The target is a PAAR domain-containing protein from Pseudoalteromonas.

Target sequence: MPAISLNKAQTNLHDDYNPATVAAAQNTFKVGGEAVLCVGDVLSVHLHSKDSKLPPHAGQTVTKGAPGFTIGRKAVARVGDVSSCNAKIEDGFAQFIVGNKGGAA

Starting minibinder sequence: RFRFRASGVTLKELSAFLNAIAEAANAPAMKVEVPEDAENEEVDIDDFELVYEKGLTREKLEKIKRKYIKNPGRLRIIDD

Backbone model:
């Protein structure tokens, strides 16, 4: 089952684009001092790792979360949830697991 | 291990429940914070699990639930 993801979580390297950091938009639910991530939270601007002529990934957002857990009407994001640029969240809080059927990716 | 399902609980109740479990399990890293202006927001969590080193019995978890969840039927403790 996937761990809940928190502010400042990093993504994987995706399609040769560098990892991004995700910023929580909400402060209404914090675990271990960091706000949880939700659908719509913004990824940092990140560049292609090899070809500087390719456009940066900017304005990308988390697009998937746990449909059974919402805060402010936004689904809470977990490790493995995807963004608009196909980055996947890699960091989470391992002690708090949120799934909707046992944590299959 | 226990899984949990919550429906229509406030963030105040959920945070108090989670923090009481963290204290009982000696897991201070799980501390949950909710600001006063968000306390009355109701949430559902269809399926969650807490991972802690000190095992808690079902009896202990039920006591914590009854203390902090005003409508105790809204949070279910599920045996795996």
């Amino acid at each position: 089952m996937p761990a809940i993801s928190l502010n400042k979580a990093q993504t994987n390297l995706h399609d040769d684009y560098n990892p991004a950091t995700v910023a929580a938009a909400q402060n209404t639910f914090k675990v271990g001092g960091e706000a949880v991530l939700c659908v719509g939270d913004v990824l940092s601007v990140h560049l292609h790792s090899k070809d500087s002529k390719l456009p940066p990934h900017a304005g990308q957002t988390v697009t998937k979360g746990a449909p059974g857990f919402t805060i402010g009407r936004k689904a809470v994001a977990r490790v493995g949830d995807v963004s608009s640029c196909n980055a996947k969240i890699e960091d989470g809080f391992a002690q708090f697991i949120v799934g909707n059927k046992g944590g299959a990716a | 291990r226990f899984r949990f399902r919550a429906s229509g609980v406030t963030l105040k109740e959920l945070s108090a429940f989670l923090n009481a479990i963290a204290e009982a399990a000696n897991a201070p890293a799980m501390k949950v914070e909710v600001p006063e202006d968000a306390e009355n927001e109701e949430v559902d969590i269809d399926d969650f699990e807490l991972v802690y080193e000190k095992g808690l019995t079902r009896e202990k978890l039920e006591k914590i639930k009854r203390k902090y969840i005003k409508n105790p039927g809204r949070l279910r403790i599920i045996d795996d």

All structures and outcomes here were computed rather than measured, with each substitution's effect inferred from a prediction of the interface.

The first design made the binder substitution V51->P and was predicted to bind worse than the start, so it was dropped. V51, in a loop, had rested against the target's Q95 and formed a backbone hydrogen bond with it. Proline, which has no amide hydrogen to donate, kept the packing but lost the bond. New contacts from the binder's Y52 to Q95 apparently did not compensate.

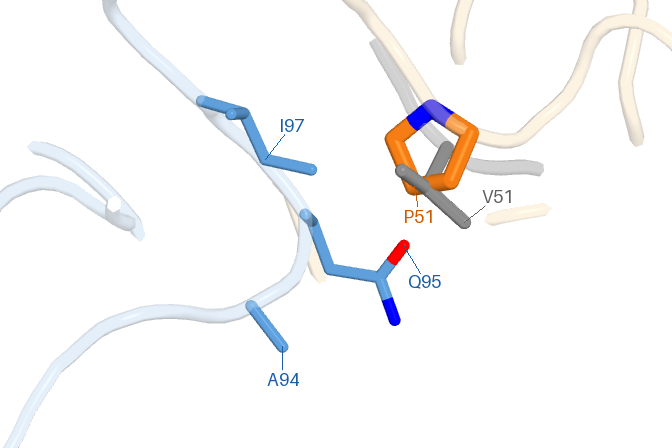
V51->P near target A94, Q95 and I97, with the old side chain in gray, the new one in orange and target residues in blue. The close-ups each come from a single predicted structure, whose polar contacts are dashed; a bond that most other predictions lack is treated as absent in the text.

With P35->A, predicted affinity was higher, making this the best design so far. The loop proline had leaned on target N27 and T28. Alanine gave up N27 but stayed against T28 and made a backbone hydrogen bond to it. Freeing the amide that proline's ring had tied up was probably what helped.

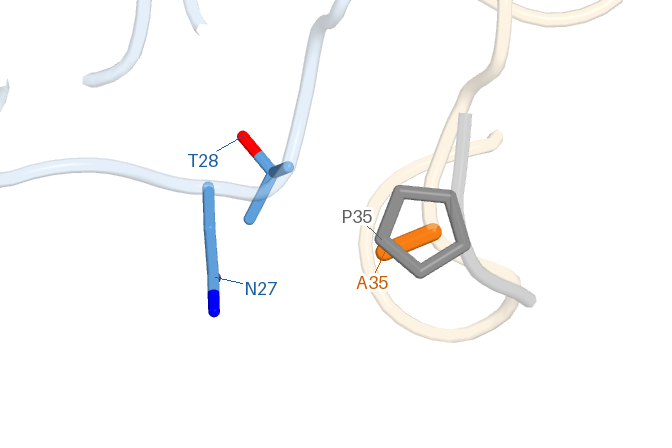
P35->A beside target N27 and T28.

Combining L18->K, V32->I and V34->R gave a design predicted to bind far worse, and none was kept. In the binder's first helix, K18 still met target F96, but brought a charge to a greasy contact. In the second strand, I32 retained target F29 and added V31, while R34 lost valine's hold on F29. The bond from binder A35 to target T28 also vanished. Charges near the aromatic rings were a plausible cause, though no substitution was tested alone.

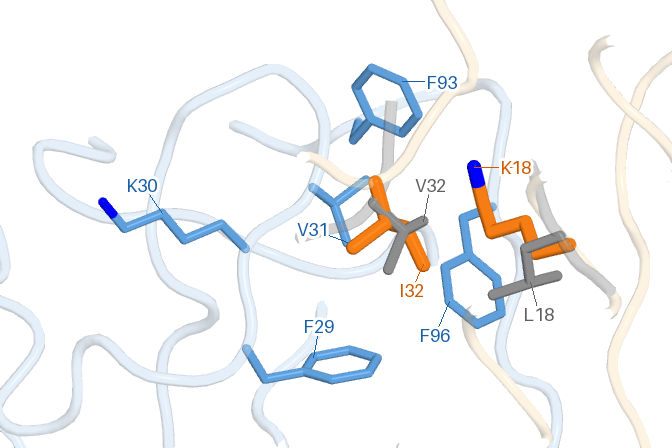
V32->I and L18->K with target F29, K30, V31, F93 and F96.

M30->F left predicted affinity about the same and was not adopted. The loop methionine had lain against target F93 and Q95, and phenylalanine reached V31 and F96 as well. There seemed to be room for a ring, but no clear reward for it.

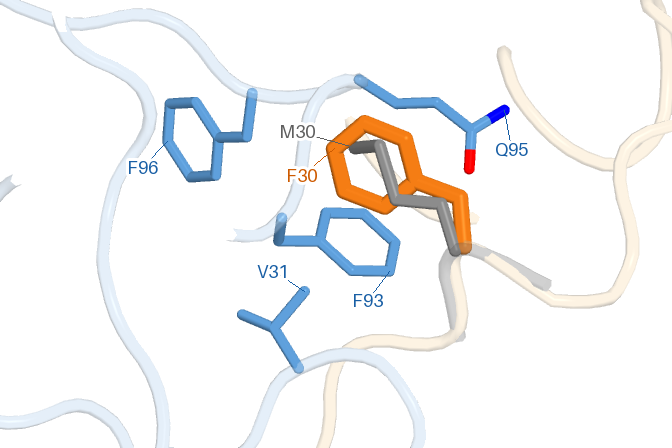
M30->F among target V31, F93, Q95 and F96.

The design with E49->V was predicted to bind better and became the best design so far, now carrying A35 and V49. This position in the fourth strand kept its backbone hydrogen bond to target I97, and valine added contact with target M1. Branched at the beta carbon, valine favors strands and may have steadied the pairing. Elsewhere, binder L14 reached target F69, and binder E41 hydrogen bonded to target T70.

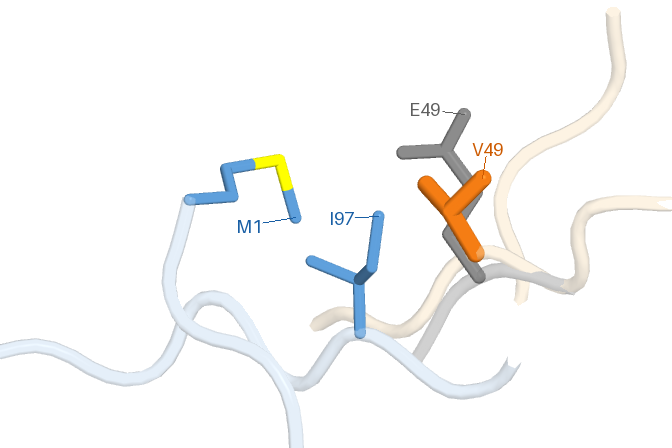
E49->V next to target M1 and I97.

D44->P lowered predicted affinity and was discarded. In the third strand, D44 had formed backbone hydrogen bonds with target G68 and F69, whereas proline only grazed that loop. As at position 51, proline seemed a poor fit where the main chain did the binding.

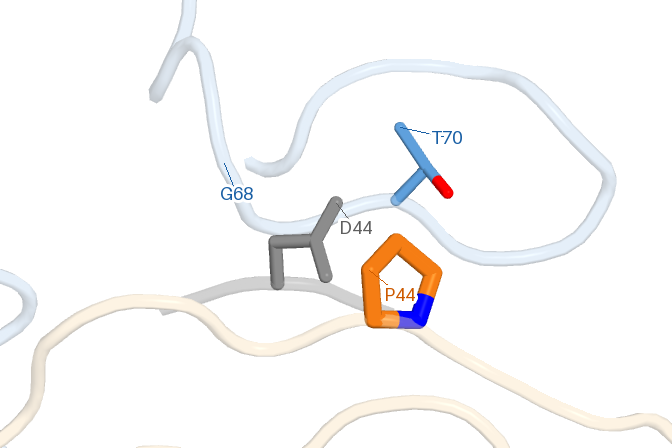
D44->P alongside target G68 and T70.

Predicted affinity was much lower with F48->Q, so phenylalanine stayed. From the fourth strand, it had packed against target F96 and V98. Glutamine touched the same residues, but a polar amide likely could not replace a broad nonpolar ring between these hydrophobic side chains.

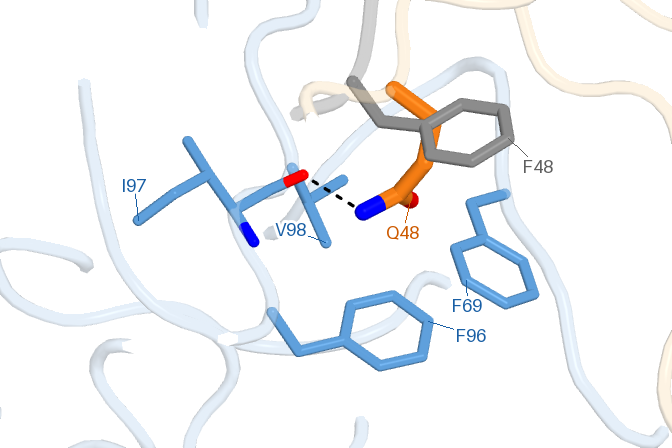
F48->Q facing target F69, F96, I97 and V98.

A35->P restored the original proline and was predicted to bind worse than the best design so far. Contact with target T28 survived, but the backbone hydrogen bond did not, mirroring the earlier result. Alanine was retained.

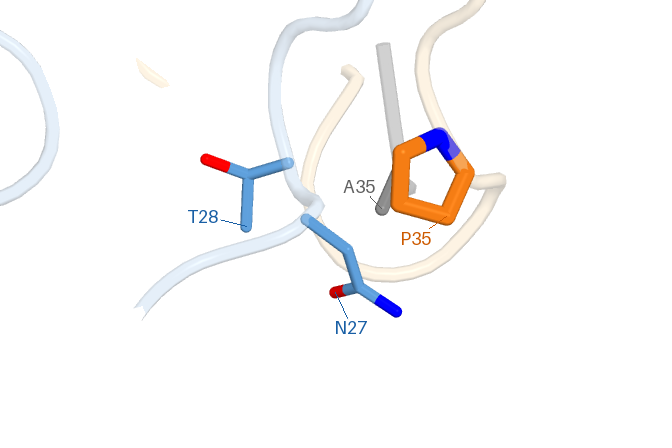
A35->P beside target N27 and T28.

The design carrying I45->Y was predicted to bind much worse and was set aside. Isoleucine, in the third strand, had sat against target F69 and V98. Tyrosine kept both, spread to A66, G68 and G99, and hydrogen bonded to R78 and the G99 backbone. Meanwhile, binder L14 lost target F69 and binder E41 lost target T70. The larger ring may have disturbed a close fit, although those same losses occurred in several other designs.

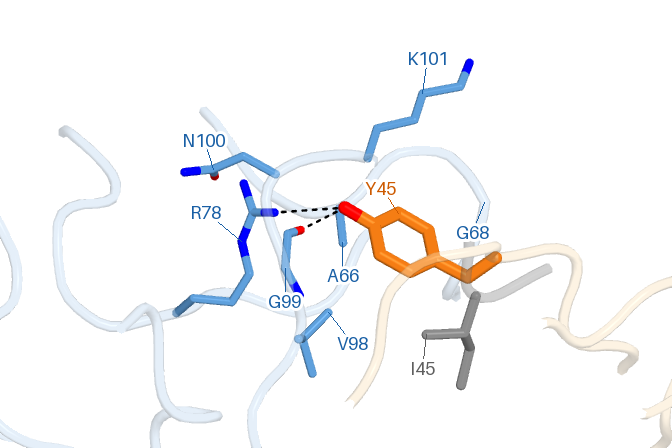
I45->Y with target A66, G68, R78, V98 and G99.

D46->E made no appreciable difference to predicted affinity and was not kept. The loop aspartate had a hydrogen bond to target N100 through its backbone, while glutamate made no lasting contact. That bond was apparently dispensable.

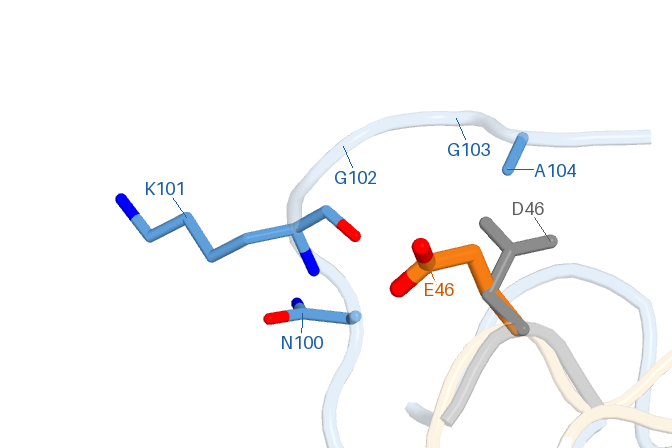
D46->E near the target stretch from N100 to A104.

For V51->L, predicted affinity was lower, and valine remained. Unlike proline, leucine preserved the backbone bond to target Q95, and it also reached I97. Binder L14, M30 and E41 each lost an interaction, but the contacts did not make the cause clear. Keeping the backbone bond was evidently not enough.

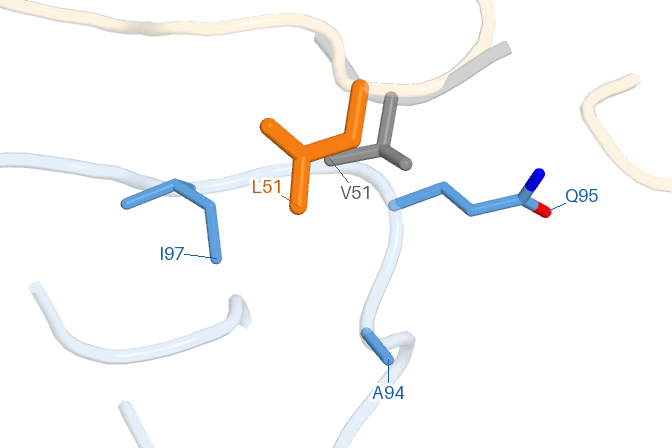
V51->L by target A94, Q95 and I97.

Shortening a side chain in the second strand with E33->D left the design predicted to bind about as well, and it was not carried forward. Both residues bonded to target K30 backbone to backbone, which probably made side-chain length unimportant.

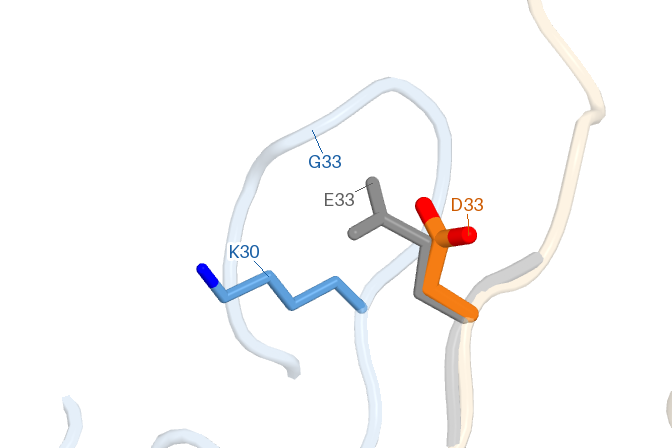
E33->D opposite target K30 and G33.

Predicted affinity was also essentially unchanged with D47->N, so aspartate stayed. The new loop residue kept the backbone bond to target G99, touched M1, and traded a hydrogen bond with N100 for one to the G103 backbone. The negative charge did not appear necessary.

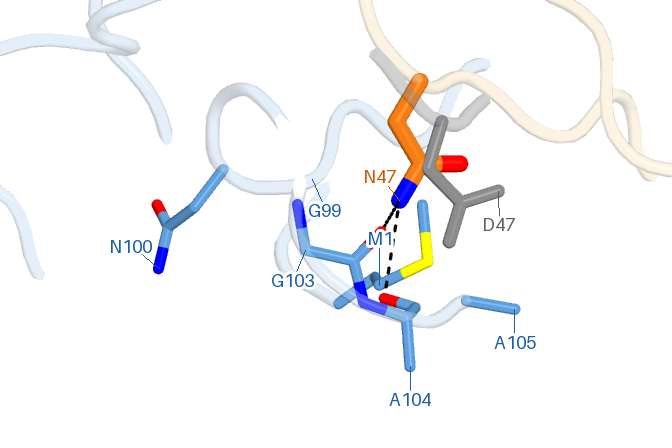
D47->N with target M1, G99, N100 and G103.

Together, A6->I, M30->F and I45->V were predicted to bind worse, and all were dropped. Position 6, in the first strand, had no stable target contact before or after. F30 again added target V31 and F96, while the smaller V45 held target F69 but lost V98. Since M30->F alone had been neutral, the lost packing at position 45 was a reasonable suspect, though an effect of I6 on the binder's fold could not be excluded.

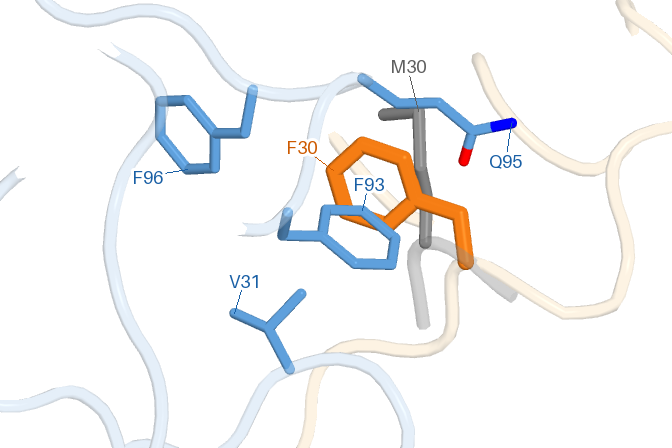
M30->F, from the combined design, among target V31, F93, Q95 and F96.

I45->M gave lower predicted affinity and was not retained. Methionine still touched target F69 but exchanged V98 for F96. Together with the tyrosine and valine designs, this suggested that the site favored isoleucine's particular size and branched shape, beyond simple hydrophobicity.

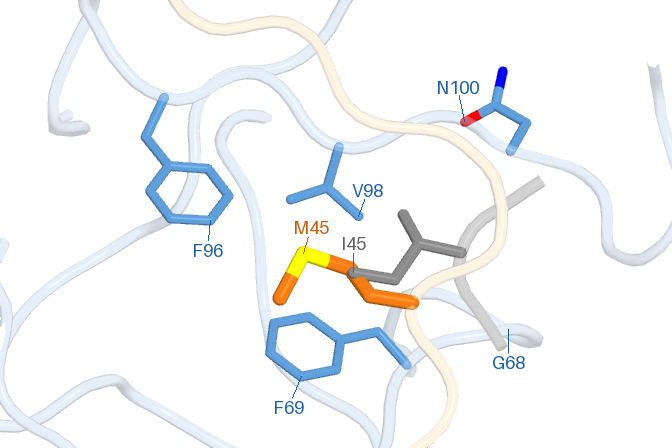
I45->M with target G68, F69, F96 and V98.

A design combining M30->L, V34->I and D37->S was predicted to bind better and took over as the best design so far. Each position kept its target partners: L30 lay against F93 and Q95, I34 against F29, and S37, in a loop, only brushed T28. Binder A29 gained a backbone hydrogen bond with target G32. The new hydrophobic side chains may have seated this stretch more snugly, but no single substitution could be credited.

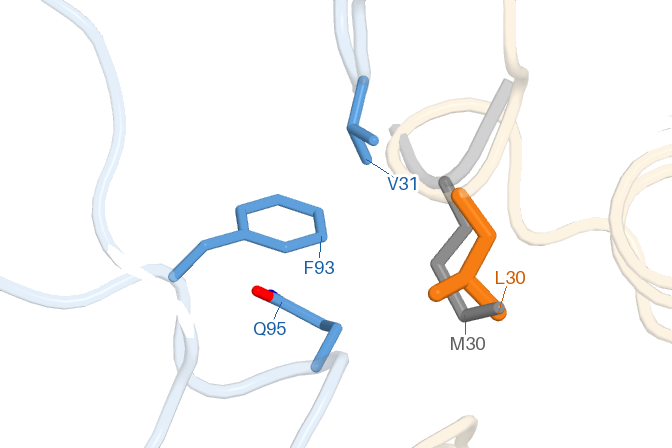
M30->L against target V31, F93 and Q95.

With L30->D, E41->D and V51->A, predicted affinity was lower, and the set was dropped. D30 placed a charge against target F93 and lost Q95, while neighboring binder A29 lost its bond to target G32. The loop residue E41 had engaged target T70 through R73, but the shorter aspartate kept only a hydrogen bond to the G72 backbone. A51 preserved valine's contacts with target Q95. Lost reach at 41 and charge at 30 were both plausible causes that this design could not separate.

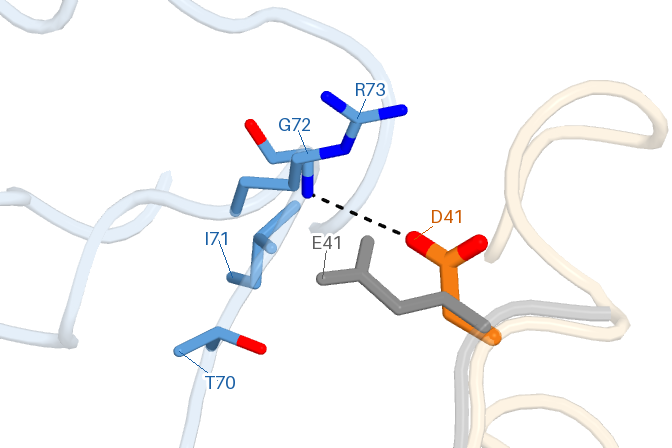
E41->D beside target T70, I71, G72 and R73.

The best design overall carried M30->L, V34->I, P35->A, D37->S and E49->V. It was predicted to bind far better than the start, with a confidently modelled interface.

Final sequence: RFRFRASGVTLKELSAFLNAIAEAANAPALKVEIAESAENEEVDIDDFVLVYEKGLTREKLEKIKRKYIKNPGRLRIIDD

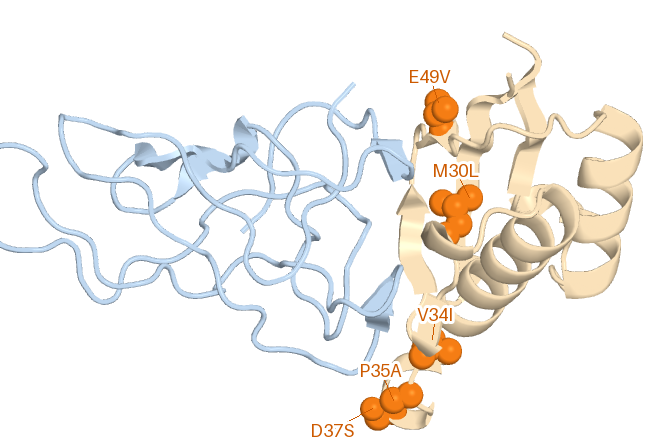
The final complex, with the target in pale blue, the binder in pale orange and side chains that differ from the start as orange spheres.

For this target, the predictions favored a binder that paired its backbone with exposed main chain and covered the nearby hydrophobic side chains. Binder positions 29, 31, 33 and 35 bonded along target T28 to G32, position 44 to G68 and F69, and positions 47, 49 and 51 along Q95 to G99. Proline was disfavored at 35, 44 and 51, while alanine suited 35 and valine suited 49 and 51.

Among the side chains, the clearest predicted preferences were phenylalanine at binder position 48, against target F96 and V98, and isoleucine at 45, against target F69 and V98. The best design also placed aliphatic residues at 11, 14, 18, 30, 32, 34, 43 and 50 over the target's phenylalanines, and a long glutamate at 41 to reach target T70 through R73, though these choices were less directly tested. Binder positions 33, 46 and 47 tolerated conservative polar swaps. The predictions argued against polar or charged groups on the aromatic surface, and against extra bulk at 45 or 51, even when it added contacts.